# Side-chain replacements in a minibinder against a GumN family protein

Target, a GumN family protein from Methylophilaceae: MSLTSYSISLTARWLLGLSLLAGVSAQAADRPLLWQLQAPGGKVSYLFGTVHTDDARVNDFAPAVLTALGEVDVFMMETLPPKDQGVYLNPDQQLQELLTASELEQVRALAEVHAIGNMAMQMKPWLLAVVFDLPRPQGPYTQDIQLYAKARDLGRDVKGLETAEEHFGLLDSLSQQEQLGMLRAVLKRSQRDKERDYEMLVKAYLKGDPARIADIDTRMTGNLLPPALWAKLRVKLLDDRNDLMAPRIDAEAREKSVFVAVGAAHLAGKRGLLAQLQQAGYKLKRLK

Starting binder, 64 residues: MRYINSAGLQDVIIILLAKQIKKTAGTDEGKRLKEFRKPYFNDEFIDILRDIGQDETVKIIKEL

Predicted structure:
Amino acid sequence: MSLTSYSISLTARWLLGLSLLAGVSAQAADRPLLWQLQAPGGKVSYLFGTVHTDDARVNDFAPAVLTALGEVDVFMMETLPPKDQGVYLNPDQQLQELLTASELEQVRALAEVHAIGNMAMQMKPWLLAVVFDLPRPQGPYTQDIQLYAKARDLGRDVKGLETAEEHFGLLDSLSQQEQLGMLRAVLKRSQRDKERDYEMLVKAYLKGDPARIADIDTRMTGNLLPPALWAKLRVKLLDDRNDLMAPRIDAEAREKSVFVAVGAAHLAGKRGLLAQLQQAGYKLKRLK
Amino acid sequence: MRYINSAGLQDVIIILLAKQIKKTAGTDEGKRLKEFRKPYFNDEFIDILRDIGQDETVKIIKEL
Repeated sequence: MSLTSYSISLTARWLLGLSLLAGVSAQAADRPLLWQLQAPGGKVSYLFGTVHTDDARVNDFAPAVLTALGEVDVFMMETLPPKDQGVYLNPDQQLQELLTASELEQVRALAEVHAIGNMAMQMKPWLLAVVFDLPRPQGPYTQDIQLYAKARDLGRDVKGLETAEEHFGLLDSLSQQEQLGMLRAVLKRSQRDKERDYEMLVKAYLKGDPARIADIDTRMTGNLLPPALWAKLRVKLLDDRNDLMAPRIDAEAREKSVFVAVGAAHLAGKRGLLAQLQQAGYKLKRLK
Repeated sequence: MRYINSAGLQDVIIILLAKQIKKTAGTDEGKRLKEFRKPYFNDEFIDILRDIGQDETVKIIKEL
């Protein structure tokens, strides 16, 4: 790389005229959702927006992200991997009796596509809805797990911002019929529509547009639920969780340097983590 | 919520599937799941599983 990576990935595309058109993708790849947080007492911490996917386009972290991770004492993520994965299963469920023959055929076909096989028959319907609206798995890692492992390899303390109940409990509290409604809504979505929505979200992520990411993701979720139920759940799934997480970030970041990794939809907006930390007295600077 | 409230979900599913492959060993389903998922159980992923306290899962994977 005789040219700087920034020059090659951004300016080579931009300098050739075509770079103004094609260089947009290289520009977006070089603009992480990464903010420096300076506490009132002077401690320096970081807030990084993730997308929870195994897509190679997002799992190639910008150098600034890895540098920031290497500068902190503590790594914080939304929730630690739970030791008991049984909370995702309902072994008493008779999914084959709850679905029509056509719906069951679709579930079995999607279970094969997603390489989960007959385990799908024991999975909670909200979980199936989430999985089946995602692309086929491409690899074993998401951004969150990669950052977790890197933090532990560096000897950093690792903490979860939420318990598993705080993180998943609202979806898990939905009635069986509400969860089946989510699943059925996903079964009705064409593969083309699922792929279009996924690509739109990844592109917004690569461009580093946290408000656009939040808009896309919340709209995609809201389309799977009755409007009145979604109106209630949206506040609880994002805004109330931000109200919980922001004070926990602040408590740690006043005492130690922390690297916080959260889903990018938590960043922007009036009740977003950026706004709440600024209101708590942090000086924010978006990094390049 | 697909991507904002699904933190760690794919990794949990992979952990559950390692256990399911062991439970279904010798069946056609177990063979299909193993063939698809076995390349995911490389040394780097095993190191990650140890780092997150999944020693039982590591033992299962090494027996596959």

The binder's N-terminal loop lay among target residues L171, D217 and L238. Helix 1 ran past the target's Y88, M119, V130 and I145, helix 2 met the loops around A115 and P140, and helix 3 faced Y141 and R152.

Every structure and outcome here was computed, and none was measured. Each variant was built on the current lead and compared with it, and its replacements were carried forward only where stated.

## Variant 1: I4→R

I4→R underperformed the starting design in silico. Isoleucine had rested against target D217 and L238, with a backbone hydrogen bond to D217. Arginine touched L134 instead, and the pose shifted. A charged group probably suited these largely nonpolar surroundings poorly.

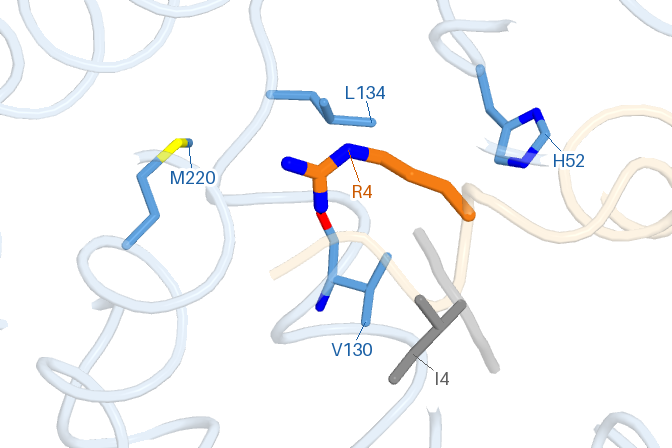
I4→R, with the old binder overlaid on the new pose, the old side chain gray, the new one orange, and target H52, V130, L134 and M220 blue. These views use one predicted model apiece and draw its polar contacts as dashes; the text goes by what most predictions agree on, which may be fewer bonds.

## Variant 2: Y40→Q

Y40→Q, in helix 2, was predicted to be tolerated. Glutamine still touched target P140 but lost tyrosine's contact with G139 and its hydrogen bond to the P137 backbone, suggesting that neither was essential.

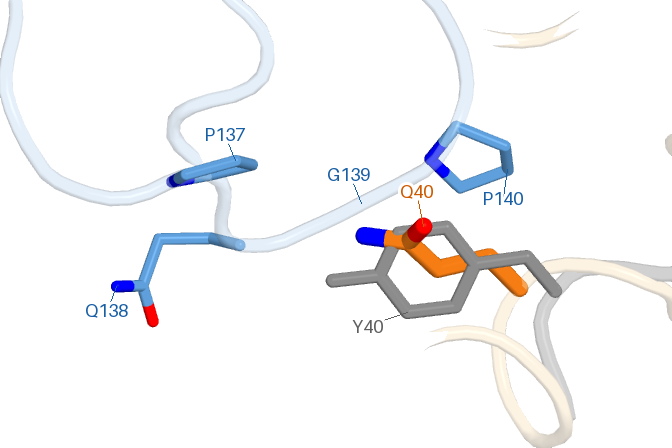
Y40→Q beside target P137, Q138, G139 and P140.

## Variant 3: D11→I

D11→I, in helix 1, was predicted to be advantageous and gave a new lead. Aspartate had placed a charge against target I145, whereas isoleucine offered a nonpolar surface to both I145 and P81. That match may explain the gain, although the pose also shifted and binder R2 formed a salt bridge with target D217.

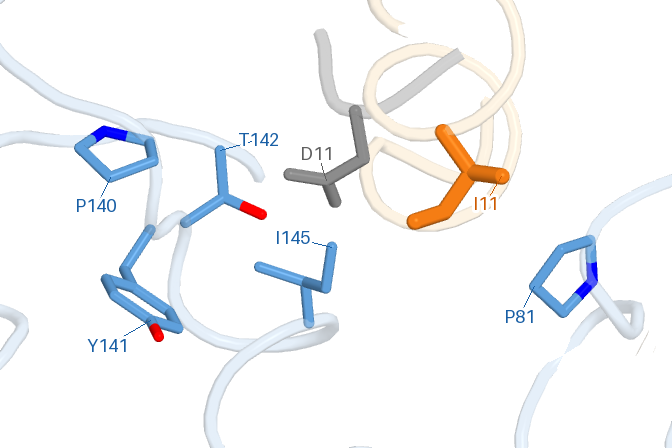
D11→I with target P81, T142 and I145.

## Variant 4: I15→V and D47→A

Together, I15→V and D47→A were predicted to be harmless. Valine preserved helix 1's contact with target Q85. On helix 3, alanine only grazed target R152, as aspartate had, so little changed at either position.

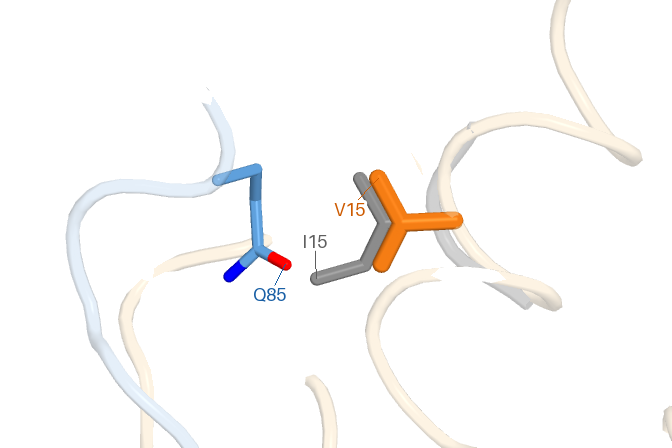
I15→V beside target Q85.

## Variant 5: Y3→F and I4→L

The loop replacements Y3→F and I4→L performed about as well as the current lead in silico. Phenylalanine kept target L237 but lost tyrosine's other partners, and its backbone hydrogen bond moved from R241 to H167. Leucine retained target F168 and exchanged L171 for W126. The loop seemed able to settle in more than one way.

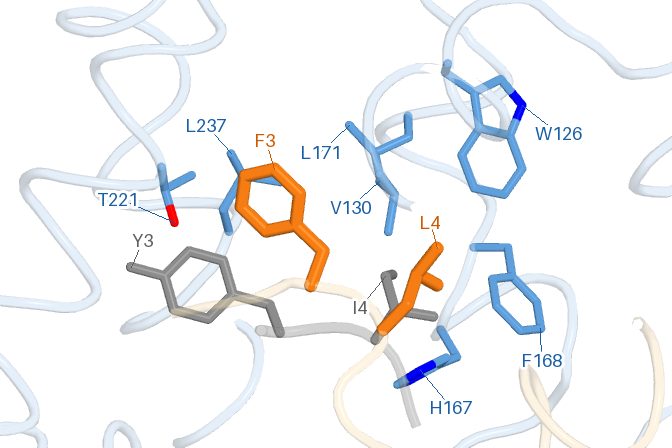
Y3→F and I4→L among target W126, H167, F168, L171 and L237.

## Variant 6: D51→P

D51→P was predicted to be severely damaging. Proline still touched target R152 but could not form aspartate's salt bridge. The likelier problem was the backbone: proline lacks the amide hydrogen used in helical hydrogen bonds and may have strained helix 3.

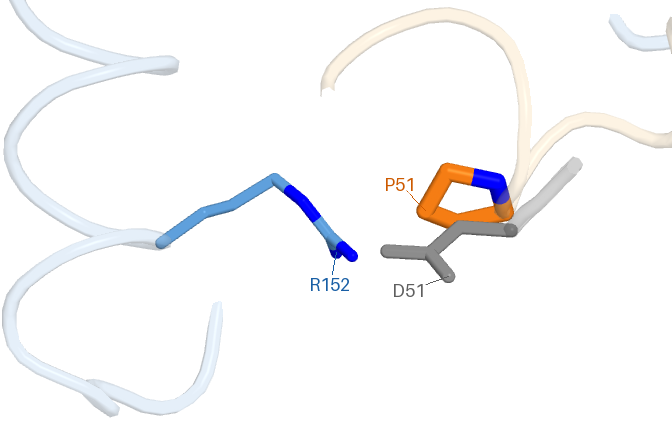
D51→P beside target R152.

## Variant 7: Q20→Y

Q20→Y outperformed the current lead in silico and was kept. Glutamine had scarcely reached target N118 and M119 from helix 1, while tyrosine lay against both. Its broad ring probably covered this patch better, and methionine is a common partner for aromatic rings.

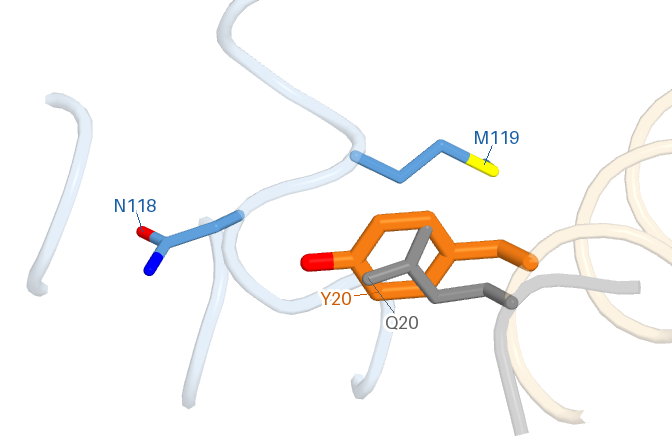
Q20→Y with target N118 and M119.

## Variant 8: V12→L and I52→N

The pair V12→L and I52→N was expected to help, and both joined the lead. In helix 1, the longer leucine kept target P82 and Y88 and also reached Q85. In helix 3, asparagine stayed against target P81 and added a hydrogen bond to Y148. Either replacement, or both, could have produced the gain.

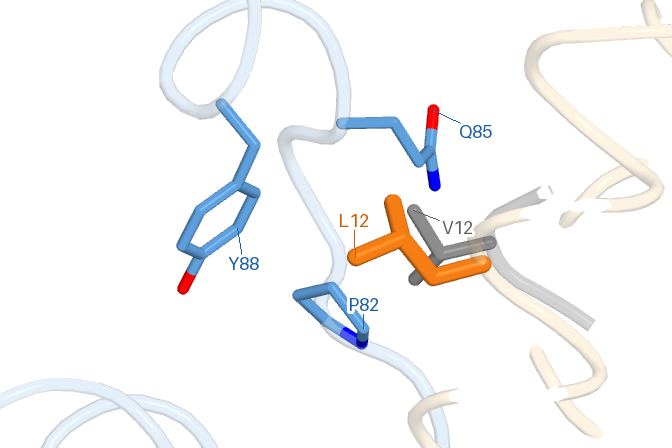
V12→L among target P82, Q85 and Y88.

## Variant 9: Y20→L

Y20→L was predicted to be harmful. Leucine held on to target M119 but lost N118. Since glutamine had also fared worse than tyrosine, this position appeared to reward the ring's size and shape more than nonpolar character alone.

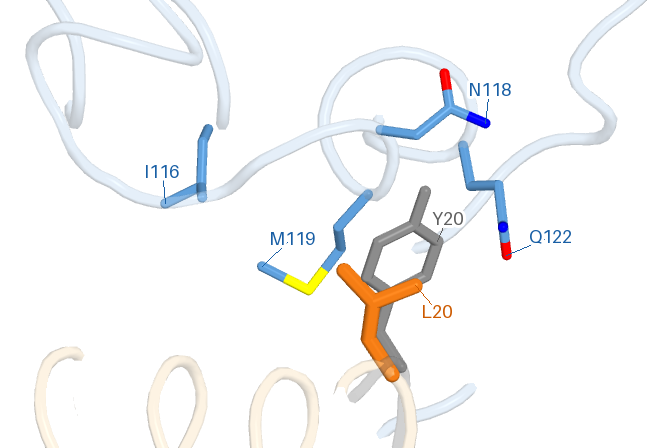
Y20→L near target I116, N118, M119 and Q122.

## Variant 10: A7→Q and R37→Y

Combining A7→Q with R37→Y made little difference in silico. In helix 1, alanine had touched target M77 and D144; glutamine stayed against D144 and hydrogen-bonded to T50, E78, H167 and A261. In helix 2, tyrosine kept arginine's bond to the target's A115 backbone but lost the one to H114. The extra hydrogen bonds brought no net benefit, perhaps because burying polar groups has a cost.

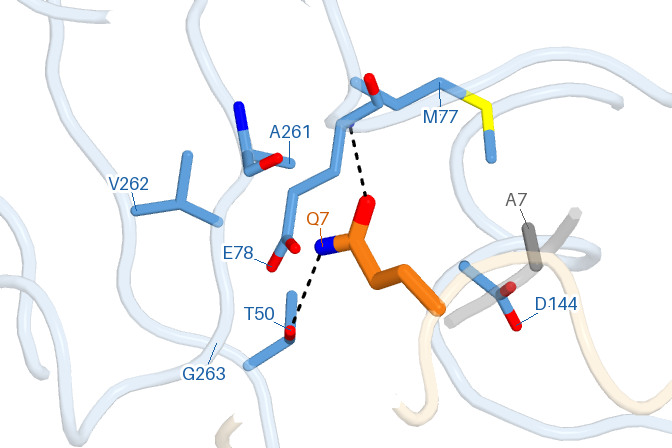
A7→Q near target T50, M77, E78, D144 and A261, with the old binder overlaid on the new pose.

## Variant 11: K23→N and D51→N

K23→N with D51→N was predicted to be tolerated. Binder position 23 lost only a glancing contact with target Q122. At position 51, a hydrogen bond to target R152 replaced the salt bridge. This supported the inference that proline's penalty had come from its backbone more than from the missing charge.

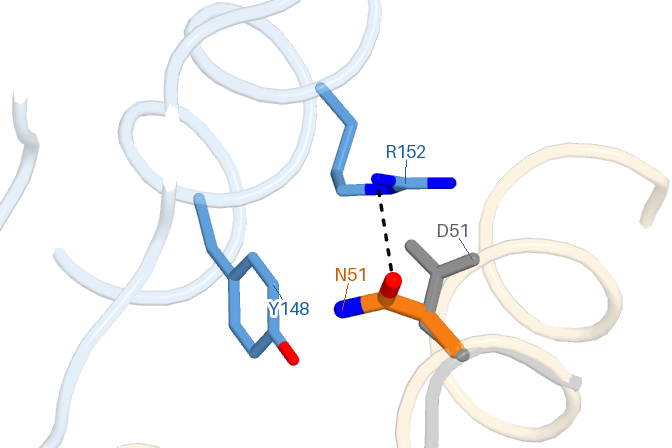
D51→N with target Y148 and R152.

## Variant 12: E29→G

E29→G, in helix 2, was expected neither to help nor to hurt. Glycine gave up contacts with target G117 and N118, including a hydrogen bond, but also removed a negative charge near target E112. These effects may have cancelled.

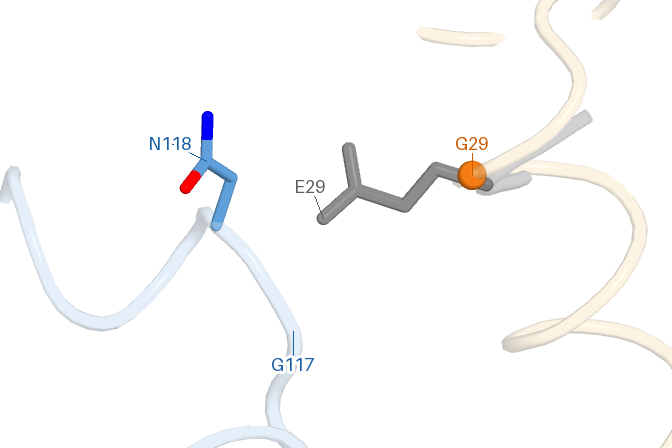
E29→G beside target G117 and N118.

## Variant 13: L9→W and P39→V

L9→W with P39→V underperformed by a wide margin in silico. In helix 1, tryptophan kept leucine's target partners, V130 and F168, and added H52, V131 and L134. In helix 2, valine touched target P137 where proline had touched P140. The bulky indole may have crowded its site, but the penalty could not be assigned to either replacement alone.

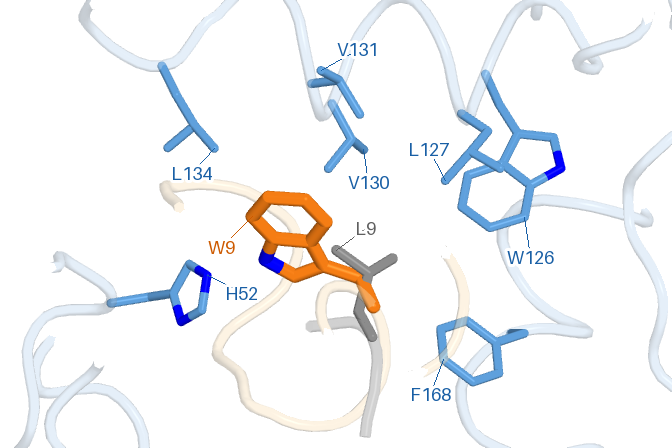
L9→W among target H52, V130, V131, L134 and F168.

## Variant 14: Y3→H

Y3→H was predicted to be harmless. The smaller ring lost target T218, L237 and A265, but remained against D217 and L238 and gained a hydrogen bond to D217. The bond from its backbone to target R241 also survived, so tyrosine itself seemed dispensable.

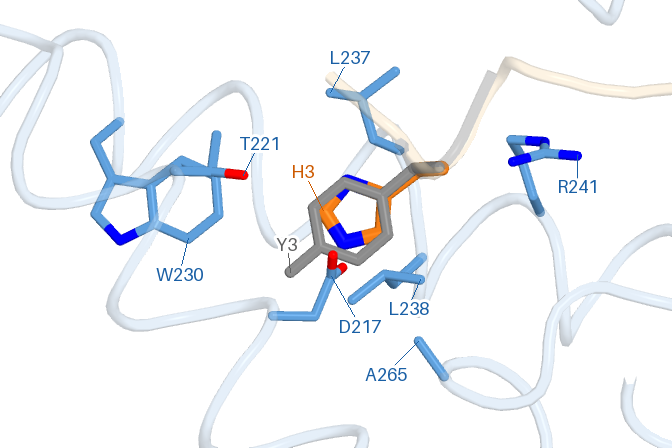
Y3→H among target D217, L237, L238, R241 and A265.

## Variant 15: Q10→H

Q10→H, in helix 1, came out about level with the current lead in silico. Histidine stayed against target T142, added I145, and traded a hydrogen bond to T142 for one to the P140 backbone, apparently an even exchange.

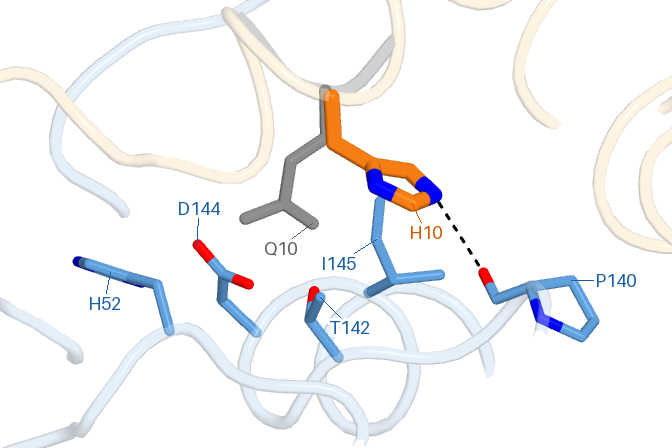
Q10→H with target P140, T142 and I145.

## Variant 16: P39→F

P39→F was expected to hurt. Phenylalanine kept target P140 and added G139, so its own contacts did not explain the result. Elsewhere, binder F36 lost target P137 and binder L17 lost target I116, hinting that the replacement disturbed how the helices sat.

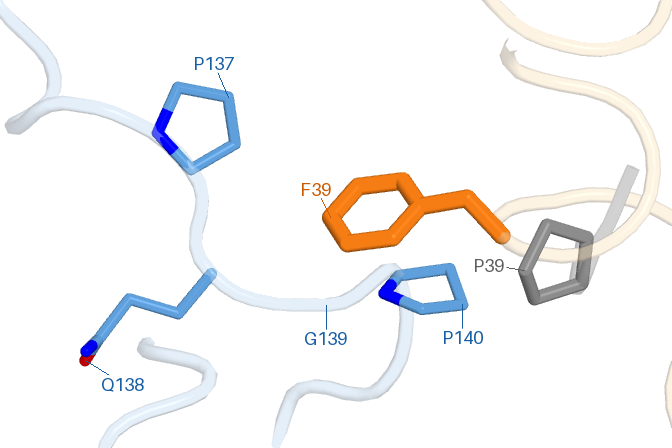
P39→F beside target P137, Q138, G139 and P140.

## Variant 17: D47→E and Q54→D

D47→E and Q54→D were predicted to be tolerated together. Glutamate maintained helix 3's salt bridge to target R152, and aspartate, in the following loop, maintained the hydrogen bond to target Q85. Each apparently did the job of the residue it replaced.

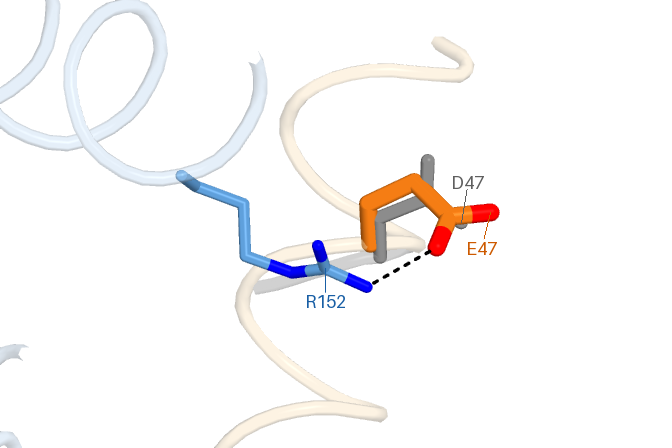
D47→E beside target R152.

## The final design: D11→I, V12→L, Q20→Y and I52→N

Variant 8, carrying these four replacements, was the best overall. It far outperformed the start in silico, and its interface was predicted with confidence.

Final sequence: MRYINSAGLQILIIILLAKYIKKTAGTDEGKRLKEFRKPYFNDEFIDILRDNGQDETVKIIKEL

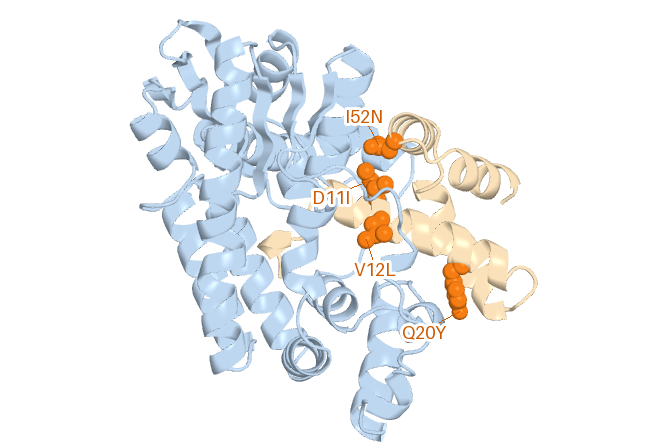
The final complex, with the target pale blue, the binder pale orange and the side chains that differ from the start as orange spheres.

## What this target wants from a binder

The predictions favored a largely nonpolar face on helix 1: isoleucine at binder position 11 against target P81 and I145, and tyrosine at 20 across target N118 and M119. Leucine at 12, near target Y88, was favored jointly with asparagine at 52, which hydrogen-bonded to target Y148.

In the binder's N-terminal loop, the models accepted aliphatic side chains at position 4 and several kinds of ring at 3. Facing target R152, position 51 accepted either an acid or an amide. Binder positions 10, 29 and 40 also allowed change.

The predictions disfavored arginine at binder position 4, aspartate at 11, glutamine or leucine at 20, phenylalanine at 39 and, most strongly, proline at 51 or the combination of tryptophan at 9 with valine at 39. Added contacts alone were not enough: the favored side chains appeared to match the neighboring target surface in both chemistry and size.